Designing a minibinder against a RelE/ParE family toxin

The target is a type II toxin-antitoxin system RelE/ParE family toxin from Chloroflexota.

Target sequence: MMLNERPEPVYEVKTASRRVERQLDKVDDEIYPKVAEAIESPADNPRPFGVKKLAGRVHRIRVGPYRIIYSIYDREKVVVIDKVDRRKERTHRQF

Starting minibinder: EELEEIIEELIRLLSEIPSASNRLQRRFIKRFKRRLESGEASIEEIEAYIRFLIRVMRRSPAYDPYVFEFEELLRRIERAMEQ

Structure prediction before any mutation:
Amino acid sequence: MMLNERPEPVYEVKTASRRVERQLDKVDDEIYPKVAEAIESPADNPRPFGVKKLAGRVHRIRVGPYRIIYSIYDREKVVVIDKVDRRKERTHRQF
Amino acid sequence: EELEEIIEELIRLLSEIPSASNRLQRRFIKRFKRRLESGEASIEEIEAYIRFLIRVMRRSPAYDPYVFEFEELLRRIERAMEQ
């Protein structure tokens, strides 16, 4: 019995653009590992607990003051991180 | 001193992990290493990084030796914080 056996990642996670990578770089140091975890969690389960479907394939996870917007492509087994930003003074829909 | 030894071991382990093919994972590891080297990371931040890495690395048995090492370091941190 292999006690450490784990299923392979179901989905590949990638960013939509370098802009998203720069958004990641701006995440506060103390919360960064939790944001990283939330970004990677869709690889194991594209619809983890706490996710909100916004429209079509687009979903949102919140981590403290941050929102992670991503798109699920079930056929391709890919999740694309569309946006990582800090929700704050904005009261409009920024999904 | 105990925490300093743990941090030094963490930095060594992060340098030894085979390069991840995933750009995001490489970015996460690079940031963690920089935070450890800065000396400014809180214990909570360090623990969160370690738990994150364990979860990601457990996706492949090839990383089991590193998972073991990180699990032991996490236990050492937790014991140091309770004492």

All structures and binding outcomes here come from computation, and none has been measured.

The first round makes R23N/R31L, and predicted engagement of the target drops sharply. In the starting design, the binder's Arg23 forms a salt bridge with target Glu21. Its Arg31 pairs with target Asp29, lies against Tyr32 and hydrogen-bonds to the backbone of Asp25 and Val27. Neither replacement is charged, and leucine has no side-chain donor for those carbonyls, which may be why the variant cannot be placed reliably.

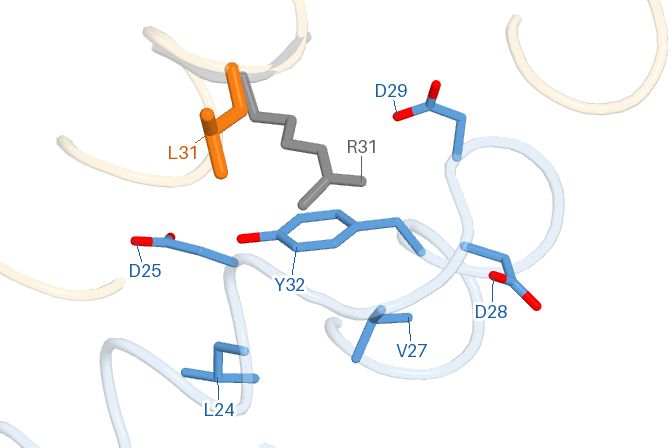
R31L laid onto the earlier design's pose near target Asp25, Val27, Asp29 and Tyr32, with the old side chain gray, the new one orange and target residues blue. In every panel, a dashed line is a polar contact in that particular model; the description keeps to bonds found in a majority of the models.

Under R27M/F28E/F52E, the modelled interface becomes much weaker, with no dependable pose. Binder Phe28 normally covers target Tyr32, Ala36, Ile39 and Glu40, while Phe52 covers Ala36, Glu37 and Glu40. Glutamates here would bring negative charge onto a partly nonpolar patch edged with acids. Met27 also cannot make Arg27's salt bridges to target Glu21 and Asp25.

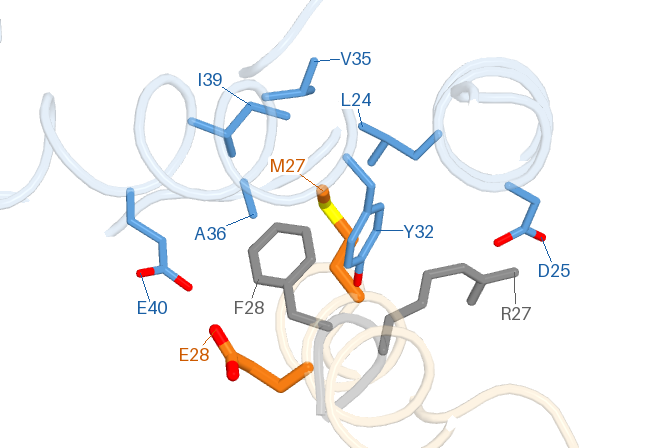
R27M and F28E with target Asp25, Tyr32, Ala36, Ile39 and Glu40.

With E45P/R59M in place, predicted binding falls steeply. Binder Arg59 bridges target Glu40 and Asp44, hydrogen-bonds to the Glu40 backbone and touches Pro9. Methionine only grazes the area, and binder Val56 loses Glu40 too. Position 45 makes little contact either way, but proline could disturb its helix, so both substitutions are suspect.

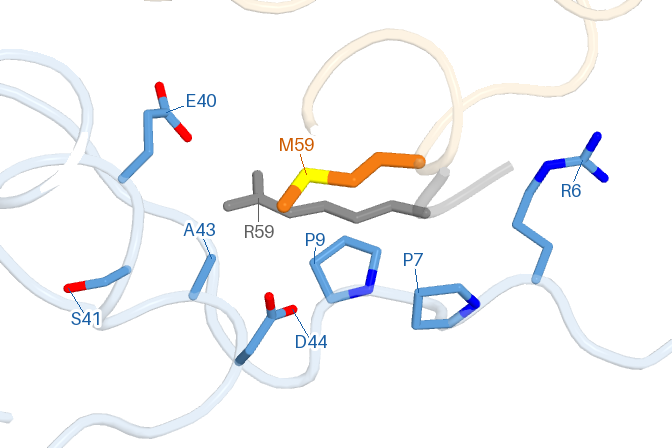
R59M with target Pro9, Glu40 and Asp44.

Predicted affinity improves after R27I/P61S, and this variant becomes the current lead. Binder Ile27 gives up the salt bridges to target Glu21 and Asp25 but still rests against Glu21, as Arg23 now does too. Binder Leu24 loses target Thr15, and position 61 has no lasting contact before or after. These contacts do not explain the gain, though the charge at 27 appears dispensable.

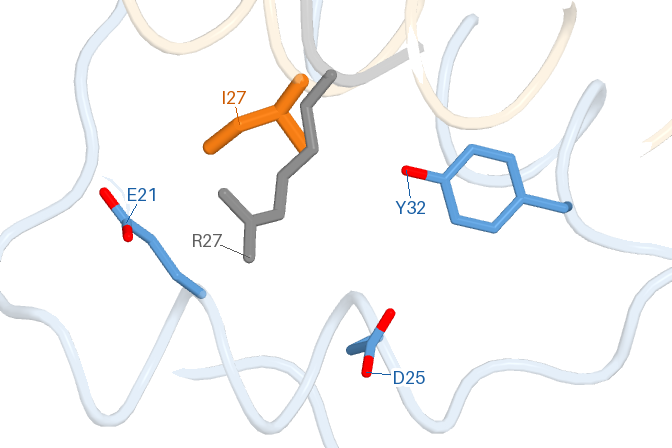
R27I with target Glu21, Asp25 and Tyr32.

The R31E/F52L variant is predicted to bind far less well than the current lead, and its placement is uncertain. Binder Glu31 would face target Asp29 and the backbone carbonyls that accepted arginine's hydrogen bonds, probably turning attraction into repulsion. Leu52 also offers less surface than phenylalanine to target Ala36, Glu37 and Glu40.

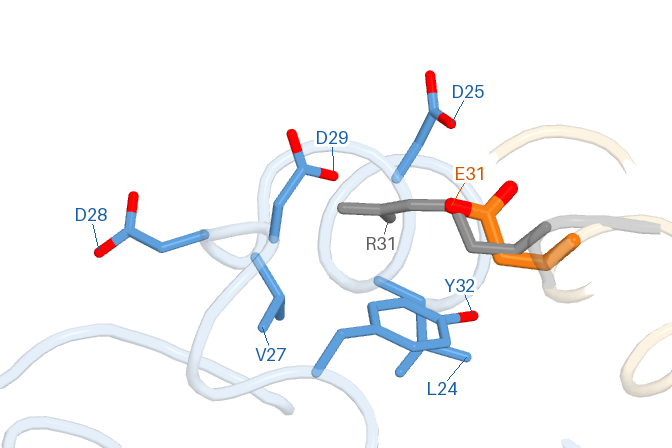
R31E laid onto the earlier design's pose near target Asp25, Val27, Asp29 and Tyr32.

For Q25N/F28G/R59K, computed binding is much worse, and no trustworthy complex emerges. Binder Gln25 only brushes target Glu40, but glycine at 28 removes a large nonpolar contact and may loosen the helix. Lys59 keeps the charge, though it may not span target Glu40 and Asp44 as arginine does. This round cannot separate those costs.

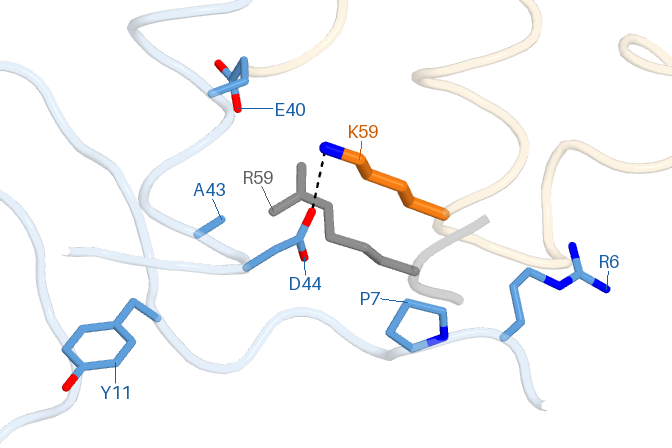
R59K with target Glu40, Ala43 and Asp44.

R35S/E82A reduces predicted engagement. Binder Arg35 lies against target Asp29 and forms a salt bridge with it, whereas serine makes no lasting contact. Binder Arg31 also loses a hydrogen bond to the backbone of target Leu24. Since position 82 has no stable contact in either form, the lost arginine is the likelier cause.

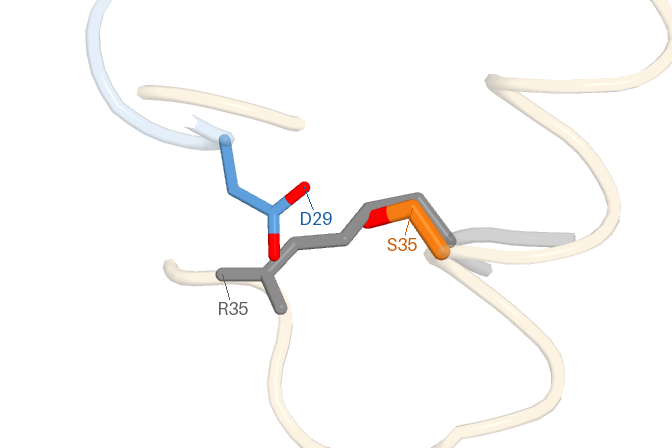
R35S with target Asp29.

Under R23Y/R35N, the predicted interface weakens greatly. Binder Tyr23 still touches target Glu21 and hydrogen-bonds to Asp25, but the salt bridge is gone, and Asn35 lets go of target Asp29. Other contacts shift, with binder Phe28 losing target Ile39 and binder Ala48 losing Pro33. Neutral polar groups seem a poor exchange for two charge pairs on this acidic surface.

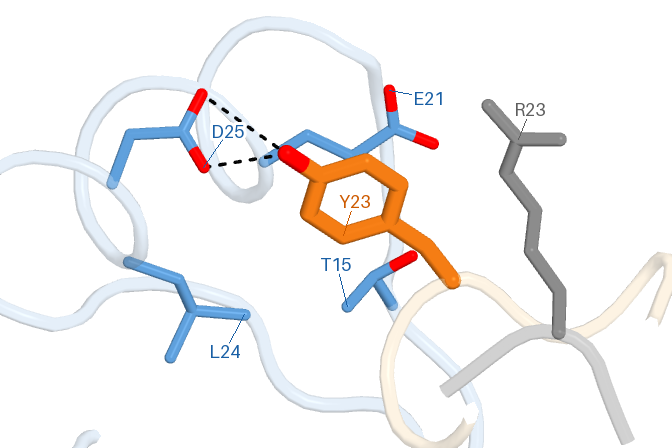
R23Y with target Glu21, Leu24 and Asp25.

With R31M/R59L, modelled binding falls a long way, leaving no credible pose. These side chains can mimic arginine's nonpolar stem, but not its charged, hydrogen-bonding tip. The binder thus probably loses its hold on target Asp29 and the nearby backbone at one end of the site, and on Glu40 and Asp44 at the other.

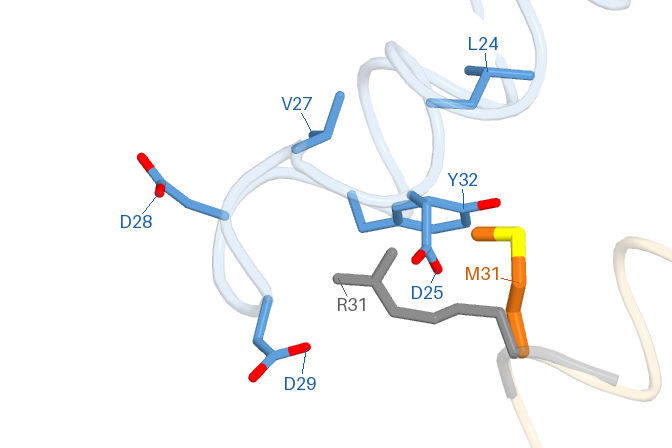
R31M laid onto the earlier design's pose near target Asp25, Val27, Asp29 and Tyr32.

Affinity is predicted to improve after V56L/R58K/S60E, and all three carry forward into the current lead. Locally, contact actually thins: binder Leu56 only skims target Glu40, and positions 58 and 60 lose a backbone hydrogen bond and a glancing touch, respectively, with target Arg6. Elsewhere, binder Phe32 settles against target Tyr32 and Pro33 and binder Leu24 regains Thr15, although binder Arg23 and Tyr49 each shed a packing contact. A better overall seating is plausible, but no single substitution can be credited.

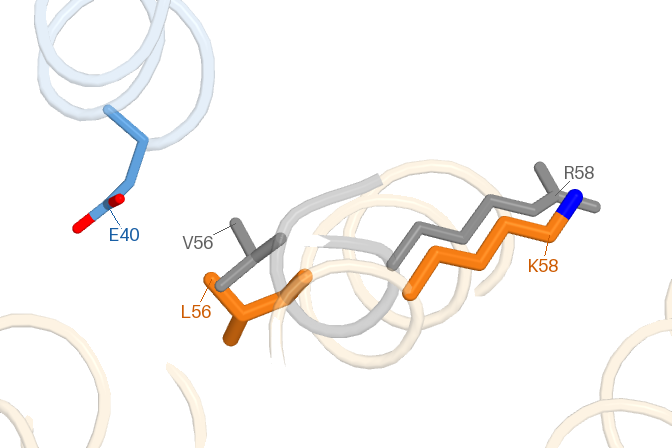
R58K and V56L with target Glu40.

The Q25A/R35D/F52L variant falls far short of the current lead in predicted binding and has no reliable placement. Alanine removes the hydrogen bond that binder Gln25 now makes to target Glu40, Asp35 would set like charge against target Asp29, and Leu52 shrinks the cover over Ala36. Any of these could contribute.

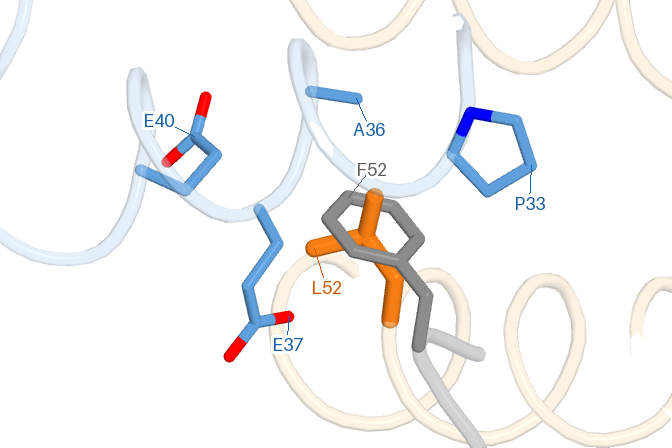
F52L with target Ala36, Glu37 and Glu40.

For Q25H/F28L, the modelled interface binds worse. Binder His25 preserves glutamine's hydrogen bond and packing with target Glu40. Leu28, however, reaches only target Tyr32 and Ala36, where phenylalanine also reached Leu24, Ile39 and Glu40, and the binder's own Leu24 loses target Thr15. This suggests that position 28 needs breadth as well as hydrophobicity.

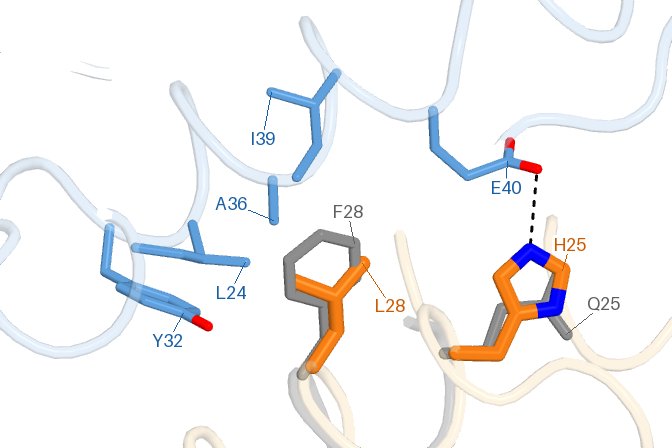
F28L and Q25H with target Leu24, Tyr32, Ala36, Ile39 and Glu40.

The predicted effect of F28R/R59E is a large loss of engagement, with no convincing pose. Binder Arg28 would bury a charge in the patch around target Ala36 and Ile39, while Glu59 would face the two acids, Glu40 and Asp44, that arginine paired with. Both look chemically mismatched.

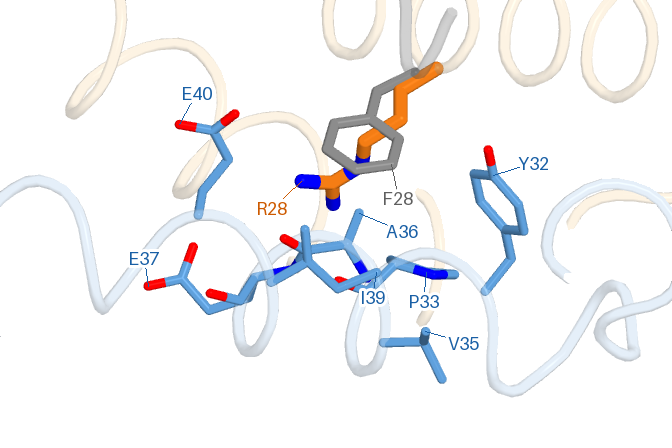
F28R laid onto the earlier design's pose near target Tyr32, Ala36, Ile39 and Glu40.

Under I27R/F32W, the computed interface becomes far weaker. Binder Arg27 recovers its salt bridges to target Glu21 and Asp25, yet Trp32 fails to keep phenylalanine's contacts with target Tyr32 and Pro33, and binder Glu45 loses target Glu30. The larger ring may fit poorly, though arginine's return could contribute too. Extra salt bridges do not guarantee a better prediction.

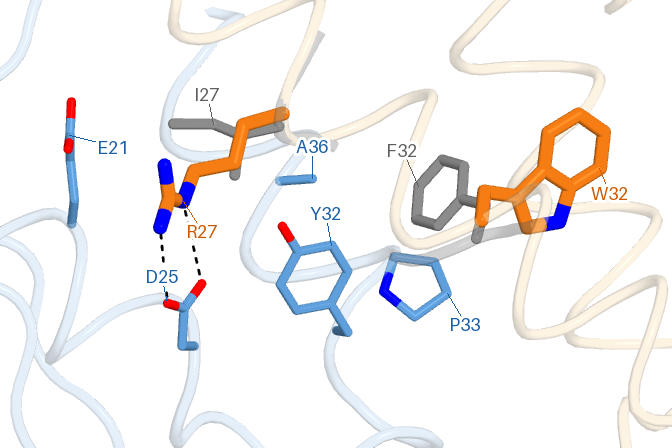
I27R and F32W with target Glu21, Asp25, Tyr32 and Pro33.

With R23E/L56R, predicted binding drops markedly. Binder Arg23 sits close to the like-charged target Arg18, but glutamate gains no stable partner there and forfeits the bridge to Glu21. Binder Arg56 does pair with target Glu40. That apparently cannot offset the losses, which include binder Asn22's hydrogen bond to the target Val13 backbone and some packing by both Phe28 and Phe32.

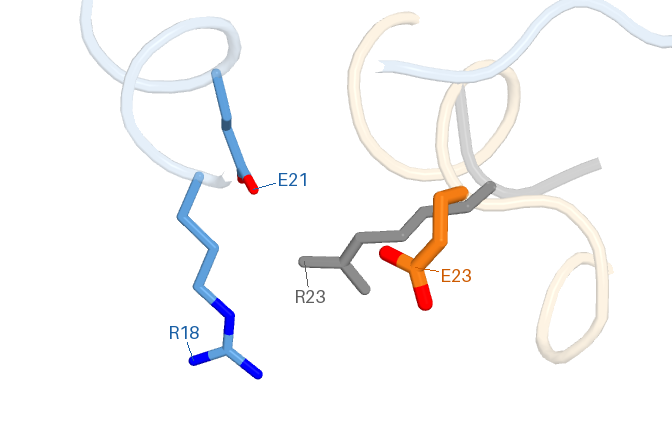
R23E with target Arg18 and Glu21.

After A48D/Y49I, predicted affinity improves, making this the current lead. Both binder positions stay against target Pro33, while Asp48 adds a salt bridge to target Lys34 and binder Glu44 gains one as well. Negative charge probably suits this spot because it meets a lysine on an otherwise acidic face, although the smaller Ile49 may also help.

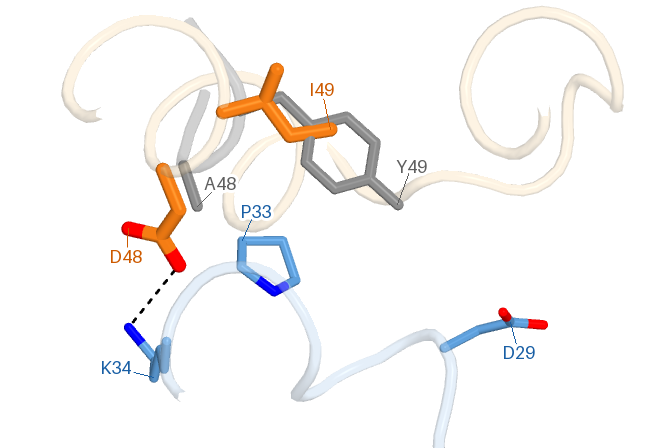
A48D and Y49I with target Pro33 and Lys34.

That variant is the best of the run. It carries R27I/A48D/Y49I/V56L/R58K/S60E/P61S, has a confidently modelled interface and is predicted to bind far better than the starting design.

Final sequence: EELEEIIEELIRLLSEIPSASNRLQRIFIKRFKRRLESGEASIEEIEDIIRFLIRLMKRESAYDPYVFEFEELLRRIERAMEQ

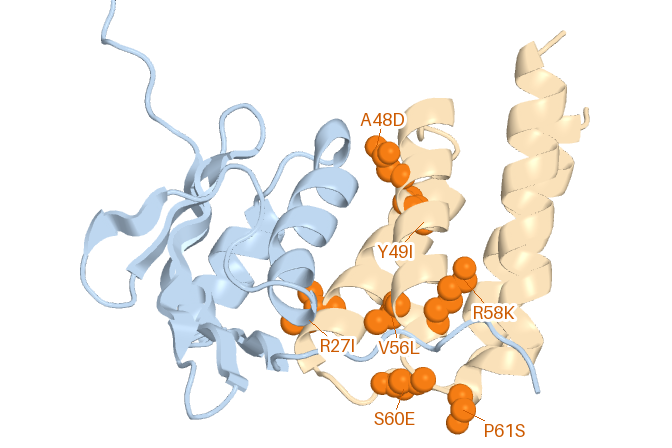
The whole final complex, with the target pale blue, the binder pale orange and side chains that differ from the start as orange spheres.

Against this target, the predictions favor a nonpolar center ringed by matched charges, with the caveat that every round changes several residues together. The center wants phenylalanine at binder positions 28, 32 and 52, covering target Tyr32, Pro33, Ala36 and Ile39, with Leu24, Ile27 and Ile49 of the binder alongside. Around it, arginines are favored at binder 23 for target Glu21, at 31 and 35 for Asp29, and at 59 for Glu40 and Asp44, with 31 also hydrogen-bonding to the target backbone. Acids at binder 44 and 48 suit target Lys34.

The predictions argue against neutralizing or reversing those four arginines, putting small or charged residues at 28 or 52, and enlarging 32 to tryptophan. They give no support to adding salt bridges at the expense of the central packing.